A nanobody against a Spirochaetota carrier domain

The surface this nanobody covers is a helical face and its neighbouring loops on a carrier domain-containing protein from Spirochaetota. Acidic side chains lie along one edge, beside a hydrophobic stretch and an asparagine-bearing helix. All structures and binding effects here are computed estimates that only experiments could confirm.

Target sequence: MANSDDLKKIIVDIVKDSDVTINTINDDTILIGEDGLFFDSIDVLELIVEIEKKYGIKIKDNHIINEKFNTFKSLDEFITENAKK

Starting nanobody: QVQLVESGGGLVQAGGSLRLSCAASGRTSSISIMGWFRQAPGKEREFVAAISWGRGRTYYADSVKGRFTISRDNAKNTVYLQMNSLKPEDTAVYYCAANTDIYYNILVPGGVQYWGQGTQVTVSS

Predicted starting complex, target first:
Amino acid sequence: MANSDDLKKIIVDIVKDSDVTINTINDDTILIGEDGLFFDSIDVLELIVEIEKKYGIKIKDNHIINEKFNTFKSLDEFITENAKK
Amino acid sequence: QVQLVESGGGLVQAGGSLRLSCAASGRTSSISIMGWFRQAPGKEREFVAAISWGRGRTYYADSVKGRFTISRDNAKNTVYLQMNSLKPEDTAVYYCAANTDIYYNILVPGGVQYWGQGTQVTVSS
């Protein structure tokens, strides 16, 4: 799905780091955690909001964040499985 | 553990202003984000505003944007909610919320790790 590039754009816009671009994000890119791109709670909150808005998903369960937001691949798969059109 | 104590609630006329305070104590060095929720009679607890502890970034529910301002005083481990242009529909118990774990979603009640006891805000017409 073309949503892979759209999701990367969301991440790039939130992180606001010149070293992070659509081309530097791959399946193994860690999103949340000690080595992740997001280490400010508002950045994680903004990611949730933008995903809910873009893909029509409701993320109410903390276990979804812990299980699905680990890497770009896990998040992209979660969105693909749950997105509304 | 983190303890949260709200203050500043009360009765105010519509169009008025009120400032809430929430003091955090305990293991406050691990706090990543603090915020406010509110619960009107017969309704579910809803998100109002949040502020990050690191960079001080803020986020607001649409219903309060432009009227409410969240701020913090890191030296006192305290957050404030300045409420202006108050309406009767703002009447609620206001709860302070805090998270220490970035994996917890402070936008929803089920994602909040630490709650305060609540302070009543009543806006009369």

Numbering runs sequentially along each chain, without an antibody scheme. Every replacement is in the binder, and each variant is made from, and compared with, the best design so far.

1. Q: What do Ser32Val and Gly111Ser do to predicted affinity? A: Nothing meaningful; it holds steady. In CDR1, valine lacks the hydroxyl with which Ser32 hydrogen-bonds to target Ser41. In CDR3, the new Ser111 bonds to target Asn62, which glycine only grazes, and binder Tyr59 gains contact with target Glu46. Loss and gain may cancel, and the starting design stays.

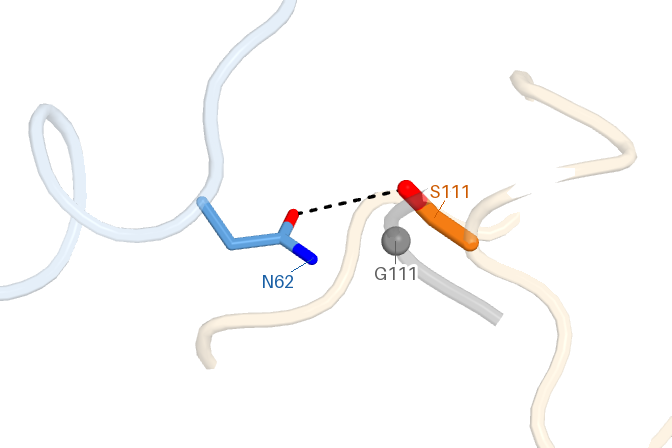
Gly111Ser beside target Asn62, with the old side chain in gray, the new one in orange and target residues in blue. The close-ups each come from a single predicted structure, whose polar contacts are dashed; the text goes by what most predictions agree on, which may be fewer bonds.

2. Q: Say what Ser29Phe, Ile106Val and Leu107Phe do to the modelled interaction. A: They loosen it. Ser29 in CDR1 has no steady partner, while in CDR3 Ile106 brushes target Leu45 and Leu107 rests against it. A rigid ring at 107 might crowd that spot, but the variant has no reliable pose to show this.

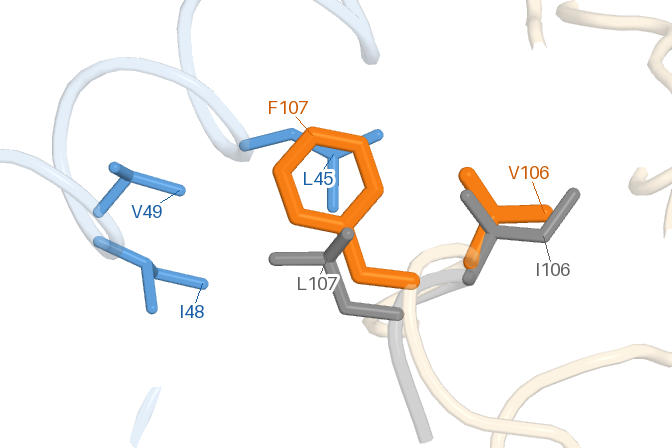
Leu107Phe and Ile106Val with target Leu45, Ile48 and Val49.

3. Q: Can you tell me whether predicted binding gets worse or better with Arg57His and Asn105Gln? A: Worse, most likely. Arg57 in CDR2 forms salt bridges with target Asp43 and Glu46, which a shorter, mostly neutral histidine would struggle to keep. Asn105 in CDR3 lies against target Ile48 and hydrogen-bonds to the backbone of target Ile59, a fit that longer glutamine may overshoot. The new contacts are uncertain.

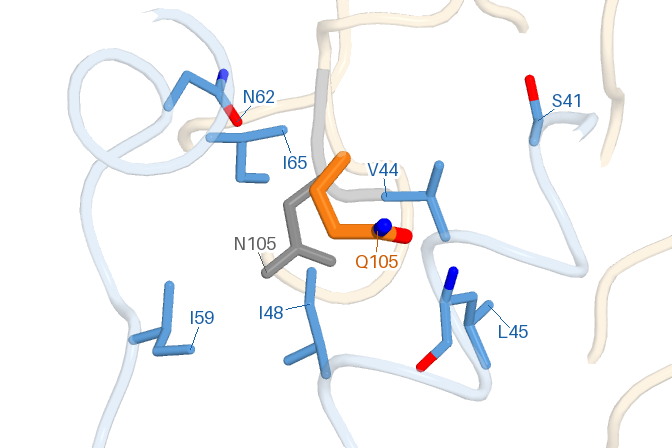
Asn105Gln among target residues including Ile48, Ile59 and Asn62.

4. Q: Briefly: Ser52Gly with Gly111Ala, and binding? A: They are predicted to impair it. Ser52 in CDR2 touches target Ile42, and glycine leaves no side chain to do so. Alanine adds a methyl near target Asn62 without any hydrogen-bonding group. With no dependable pose, neither can be singled out.

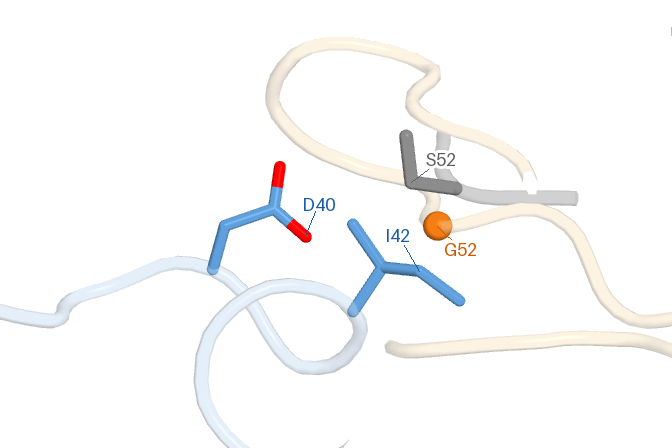
Ser52Gly near target Asp40 and Ile42.

5. Q: How would you characterise the impact of Ser32Thr, Ile33Leu and Ser52Met on the bound state? A: It is destabilised in the model, with no clear placement. Threonine retains a hydroxyl for target Ser41. Leucine, however, reshapes a CDR1 side chain lying on target Ser41 and Ile42, and methionine adds bulk beside that same Ile42. Crowding is a plausible cause.

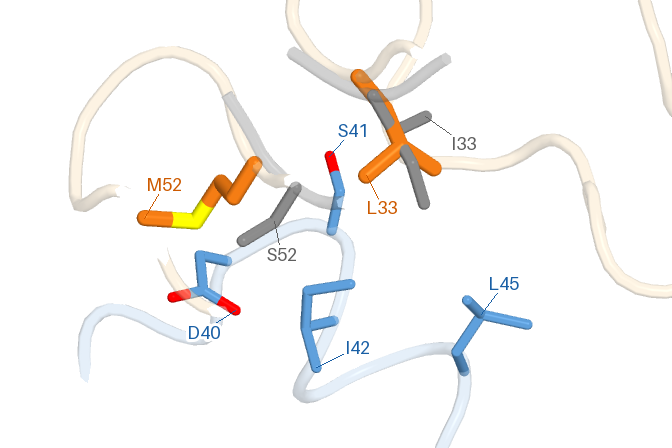
Ile33Leu and Ser52Met around target Ser41 and Ile42.

6. Q: What do Ser32Tyr, Arg57Val and Tyr59Arg do to predicted affinity? A: They lower it. Tyrosine is much larger than the serine bonded to target Ser41, and valine removes the charge facing target Asp43 and Glu46. Arginine at 59 in CDR2 supplies a charge but displaces a ring resting on target Val49. The pose is unresolved, though moving the charge apparently fails to compensate.

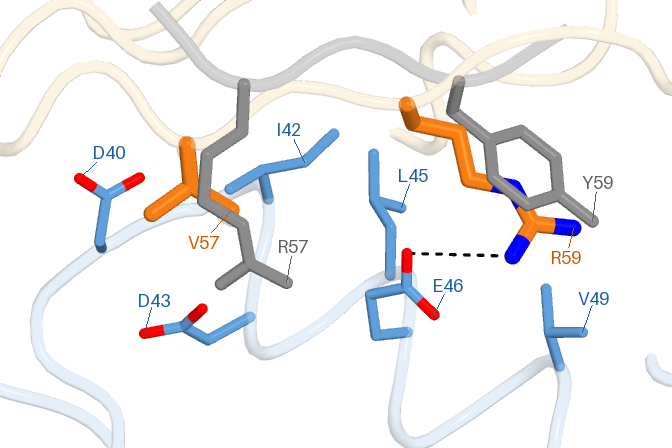
Arg57Val and Tyr59Arg with target Asp43, Glu46 and Val49.

7. Q: Say what Ser32Ile and Ser52Ile do to the modelled interaction. A: They loosen it. Small polar residues beside target Ser41 and Ile42 become branched hydrocarbons. Isoleucine cannot hydrogen-bond through its side chain and may be too bulky here, although no trustworthy geometry emerges.

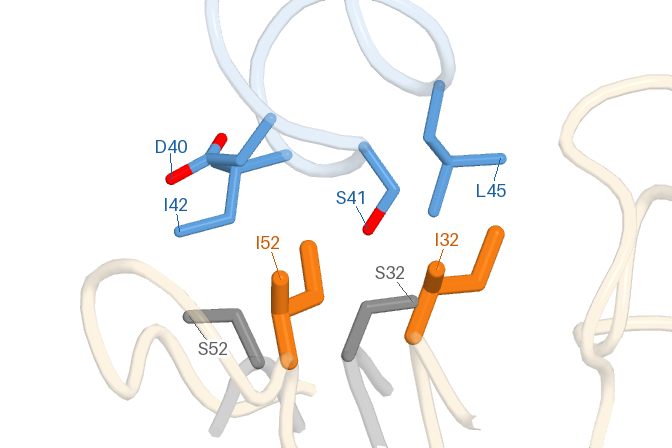
Ser52Ile and Ser32Ile near target Asp40, Ser41 and Ile42.

8. Q: Is predicted binding worse or better with Tyr59Ser and Tyr103Trp? A: Worse, most likely. Serine is probably too short to reach target Val49. Tyr103 in CDR3 sits against target Ile32, Ile65 and Asn66 and hydrogen-bonds to the Ile32 backbone. Tryptophan's broader ring may not fit there, but its placement is uncertain.

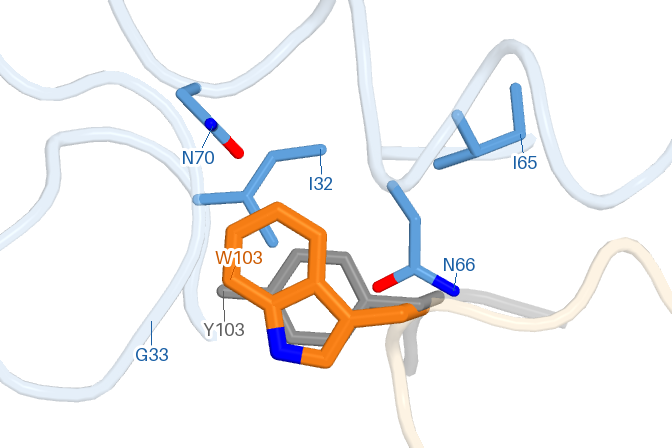
Tyr103Trp beside target Ile32, Ile65 and Asn66.

9. Q: Briefly: Ile33Val, Thr100Val and Ile102Gly, and binding? A: Predicted to impair it, leaving no convincing pose. Valine shortens the side chain over target Ser41 and Ile42, while Thr100 in CDR3 has no steady contact to lose. The likeliest cost is nearby Ile102, which nestles among target Ile32, Phe39, Asp40, Ser41 and Val44. Glycine would leave that space empty.

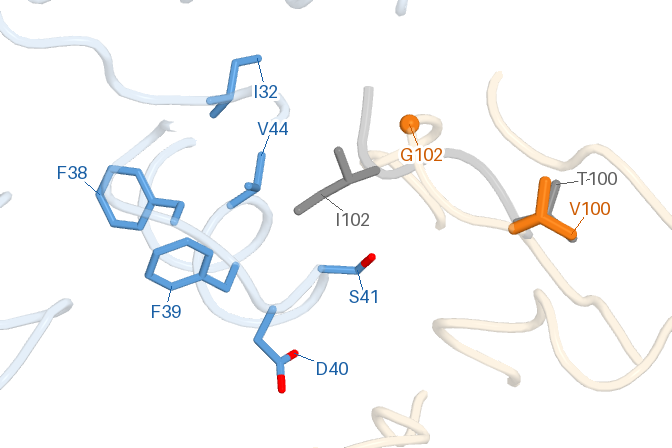
Ile102Gly and Thr100Val with target Ile32, Phe39 and Val44.

10. Q: What is the impact of Tyr103Leu, Tyr104Leu and Gly110Ser on the bound state? A: It is computed to be less stable. These CDR3 changes remove the ring against target Ile32 and the ring against target Asn62. They also alter a glycine whose backbone bonds to Asn62, perhaps restricting the loop. No firm pose is available to separate these effects.

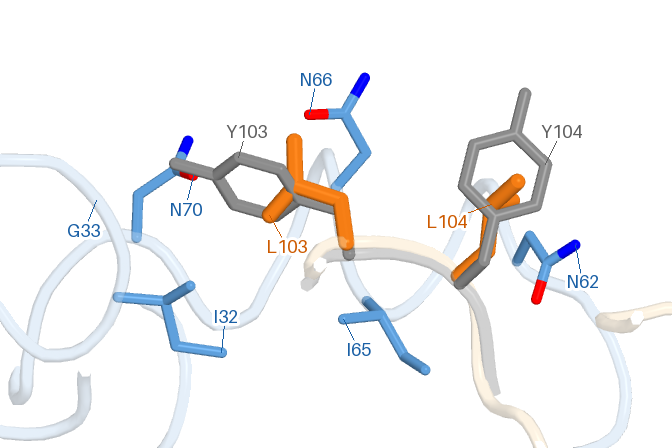
Tyr103Leu and Tyr104Leu, laid onto the earlier design's pose, near target Ile32, Asn62 and Asn66.

11. Q: What do Ser52His and Ile102Ser do to predicted affinity? A: They lower it sharply. Histidine brings a ring up to target Ile42, while serine puts a small polar group where isoleucine meets target Phe39 and Val44. The binder's position is uncertain, but crowding one site while emptying another could explain the large drop.

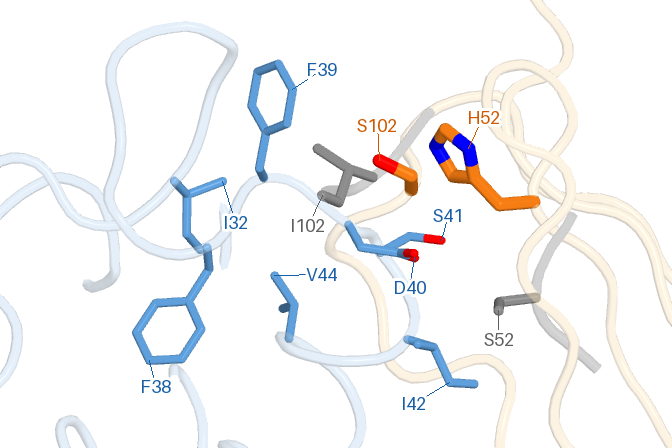
Ile102Ser and Ser52His with target Phe39, Ile42 and Val44.

12. Q: Say what Arg55Met, Arg57Lys and Leu107Gly do to the modelled interaction. A: They tighten it. In CDR2, Met55 still lies on target Asp40 but gives up arginine's salt bridge to Asp43. Lys57 pairs with Asp43 and contacts Asp40 and Ile42, without the bridge to Glu46. Gly107 only skims target Leu45, which the binder's framework Phe47 now meets, and binder Tyr59 gains target Glu46. Closer packing may outweigh the lost charge pairs. All three replacements are carried forward.

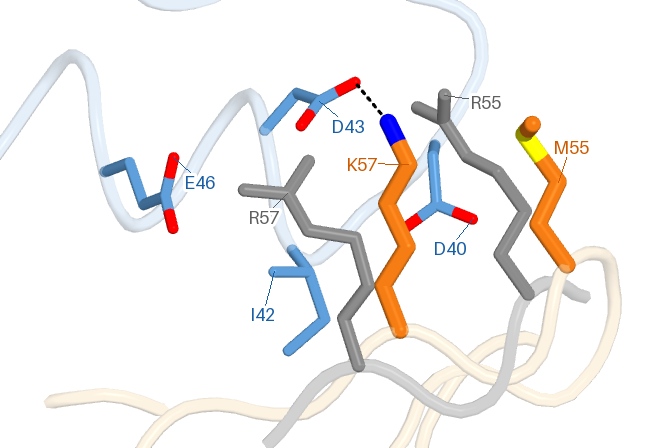
Arg57Lys and Arg55Met facing target Asp40, Ile42, Asp43 and Glu46.

13. Q: Can you tell me whether Tyr103His and Ile106Tyr make predicted binding worse or better? A: Better, most likely. His103 keeps contact with target Ile32 and Asn66 while letting go of Ile65, and Tyr106, like isoleucine, hardly reaches target Leu45. Binder Ile102 regains target Asp40, and Asn105 regains its bond to the backbone of target Ile59. The benefit may therefore lie in how CDR3 settles. Both replacements are kept.

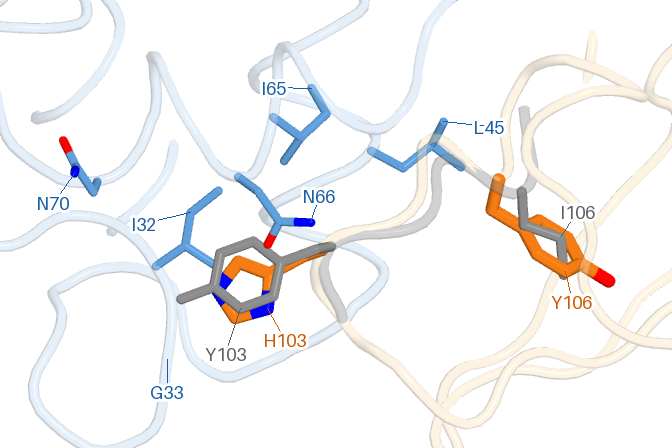
Tyr103His and Ile106Tyr with target Ile32, Leu45, Ile65 and Asn66.

14. Q: Briefly: Ile33Glu with Gly110Asn, and binding? A: They impair it in the prediction. Glu33 hydrogen-bonds to target Ser41 but abandons isoleucine's packing on Ser41 and Ile42, and Asn110 loses glycine's backbone bond to target Asn62. Binder Asn105 and Val108 gain contacts, yet Ser32 lets go of target Ser41 and Met55 of target Asp40. A negative charge may be unwelcome so near the target's acidic edge.

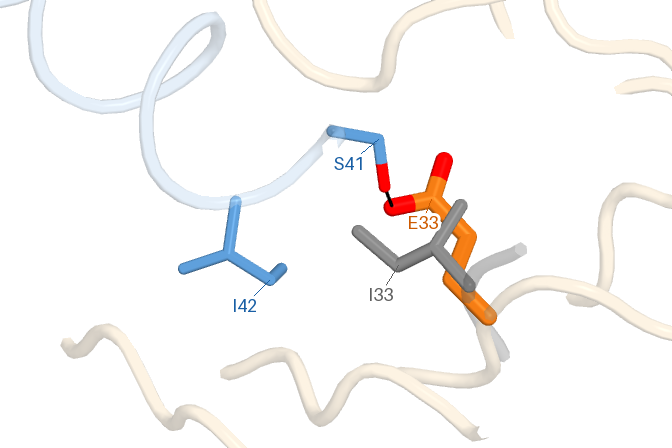
Ile33Glu beside target Ser41 and Ile42.

15. Q: How would you characterise the impact of Lys57Arg and His103Lys on the bound state? A: The modelled complex is destabilised. Arg57 keeps the salt bridge to target Asp43 but approaches the like-charged target Lys16. Lys103 makes backbone hydrogen bonds to target Asn62 and Asn66 in place of the ring's packing on Ile32 and Asn66. New contacts from binder Tyr106 and Val108 apparently cannot offset this and the loosened grip of Ser32, Ser52 and Met55 on target residues 40 to 42.

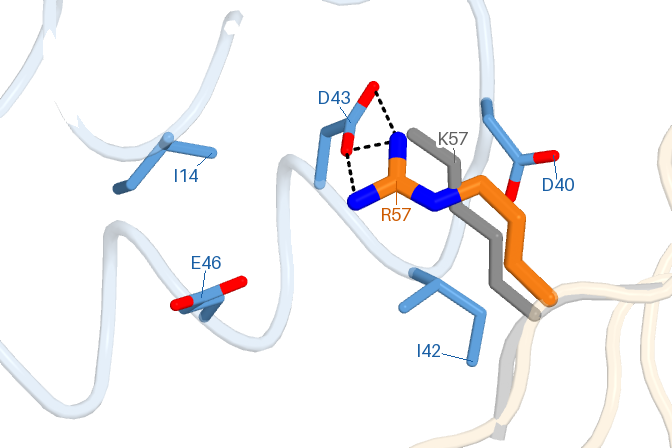
Lys57Arg near target Asp40, Ile42, Asp43 and Glu46.

16. Q: What do Met55Gly, Lys57Arg and His103Phe do to predicted affinity? A: They lower it greatly. Arg57 bridges to target Asp43 and Glu46, and Phe103 covers target Ile65 as well as Ile32 and Asn66. However, Gly55 loses methionine's packing and backbone bond at target Asp40, and binder Ser52 leaves target Ile42. A less firmly seated CDR2 could be the cause, despite the added contacts.

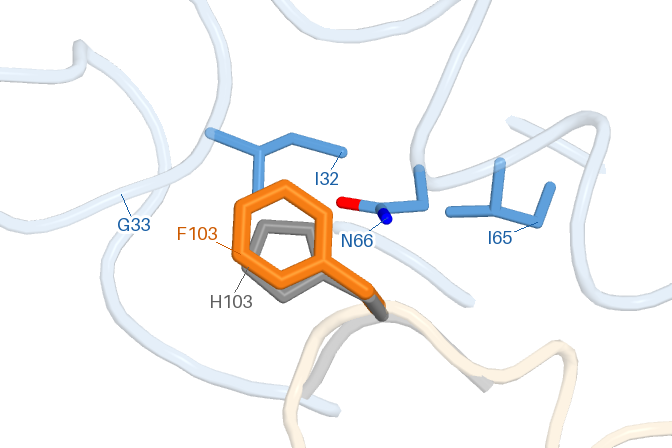
His103Phe against target Ile32, Ile65 and Asn66.

17. Q: Say what Ser32Thr and Tyr104Ala do to the modelled interaction. A: They tighten it. Thr32 preserves the hydrogen bond to target Ser41. Ala104 trades tyrosine's packing on target Asn62 for light touches on Val44, Ile48, Asn62 and Ile65, and the backbone bond to Asn62 passes from binder Gly110 to Gly111. The small side chain may let CDR3 sit closer. Both replacements join the best design so far.

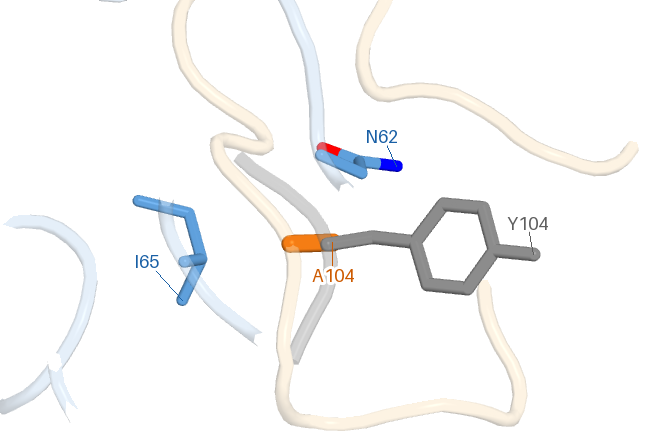
Tyr104Ala near target Asn62 and Ile65.

18. Q: Does predicted binding get worse or better with Ser29Phe and Thr32Val? A: Much worse, most likely. Phe29, like serine, finds no steady partner, and Val32 loses the bond to target Ser41 and just grazes Ile42. The whole binder shifts: its Ile33 and Ser52 lose their hold on target residues 40 to 42, its Glu46 pairs with target Lys58, and its Lys65 nears the like-charged target Lys53. Valine at 32 is tolerated in variant 1, so the missing hydroxyl may not be the whole explanation.

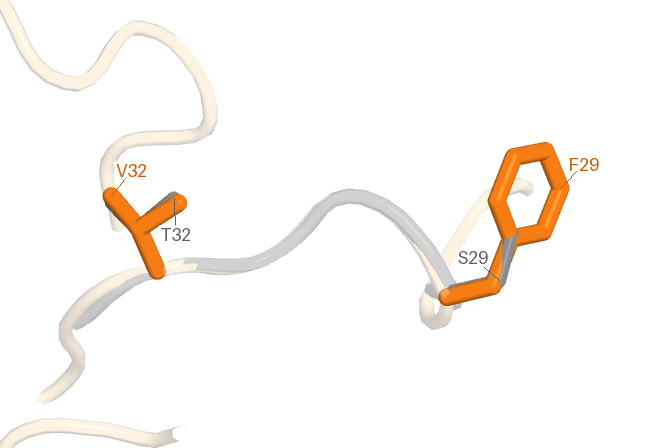
Thr32Val and Ser29Phe, with the old binder laid onto the new pose and no target residue close enough to be drawn.

The best design overall is variant 17, carrying Ser32Thr, Arg55Met, Arg57Lys, Tyr103His, Tyr104Ala, Ile106Tyr and Leu107Gly. It is predicted to bind far better than the starting nanobody, with moderate confidence in its interface.

Final sequence: QVQLVESGGGLVQAGGSLRLSCAASGRTSSITIMGWFRQAPGKEREFVAAISWGMGKTYYADSVKGRFTISRDNAKNTVYLQMNSLKPEDTAVYYCAANTDIHANYGVPGGVQYWGQGTQVTVSS

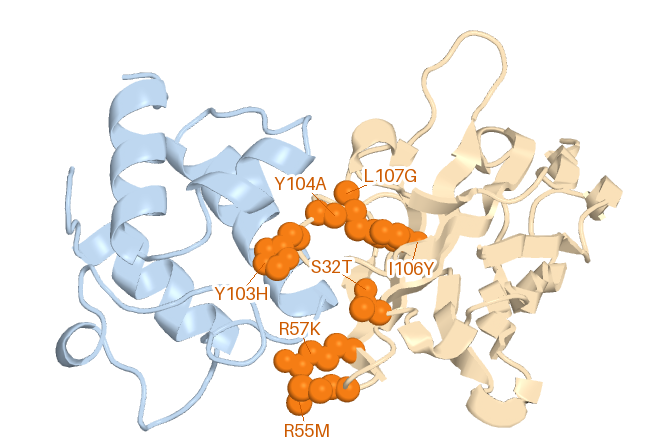
The whole final complex, with the target in pale blue, the binder in pale orange and side chains that differ from the start as orange spheres.

What does this target want from a binder? Because the replacements come in groups, each preference is an inference. In CDR3, the predictions favor hydrophobic Ile102 against target Ile32, Phe39 and Val44, a compact polar ring at 103, and Asn105 bonded to the backbone of target Ile59. They also favor small residues at 104 and 107, and glycines at 110 and 111, where the backbone can meet target Asn62.

Around target residues 40 to 43, they favor a small hydroxyl-bearing residue at binder position 32, isoleucine at 33, serine at 52, methionine at 55 and lysine at 57 to pair with Asp43. Binder Phe47 and Tyr59 supply aromatic cover for target Leu45.

The predictions argue against shrinking Ile102, enlarging Ser52, putting phenylalanine at 29 or an acid at 33, and stripping the side chain from 55. They favor close fit around the target's Asp40, Ser41 and Ile42 over simply adding salt bridges.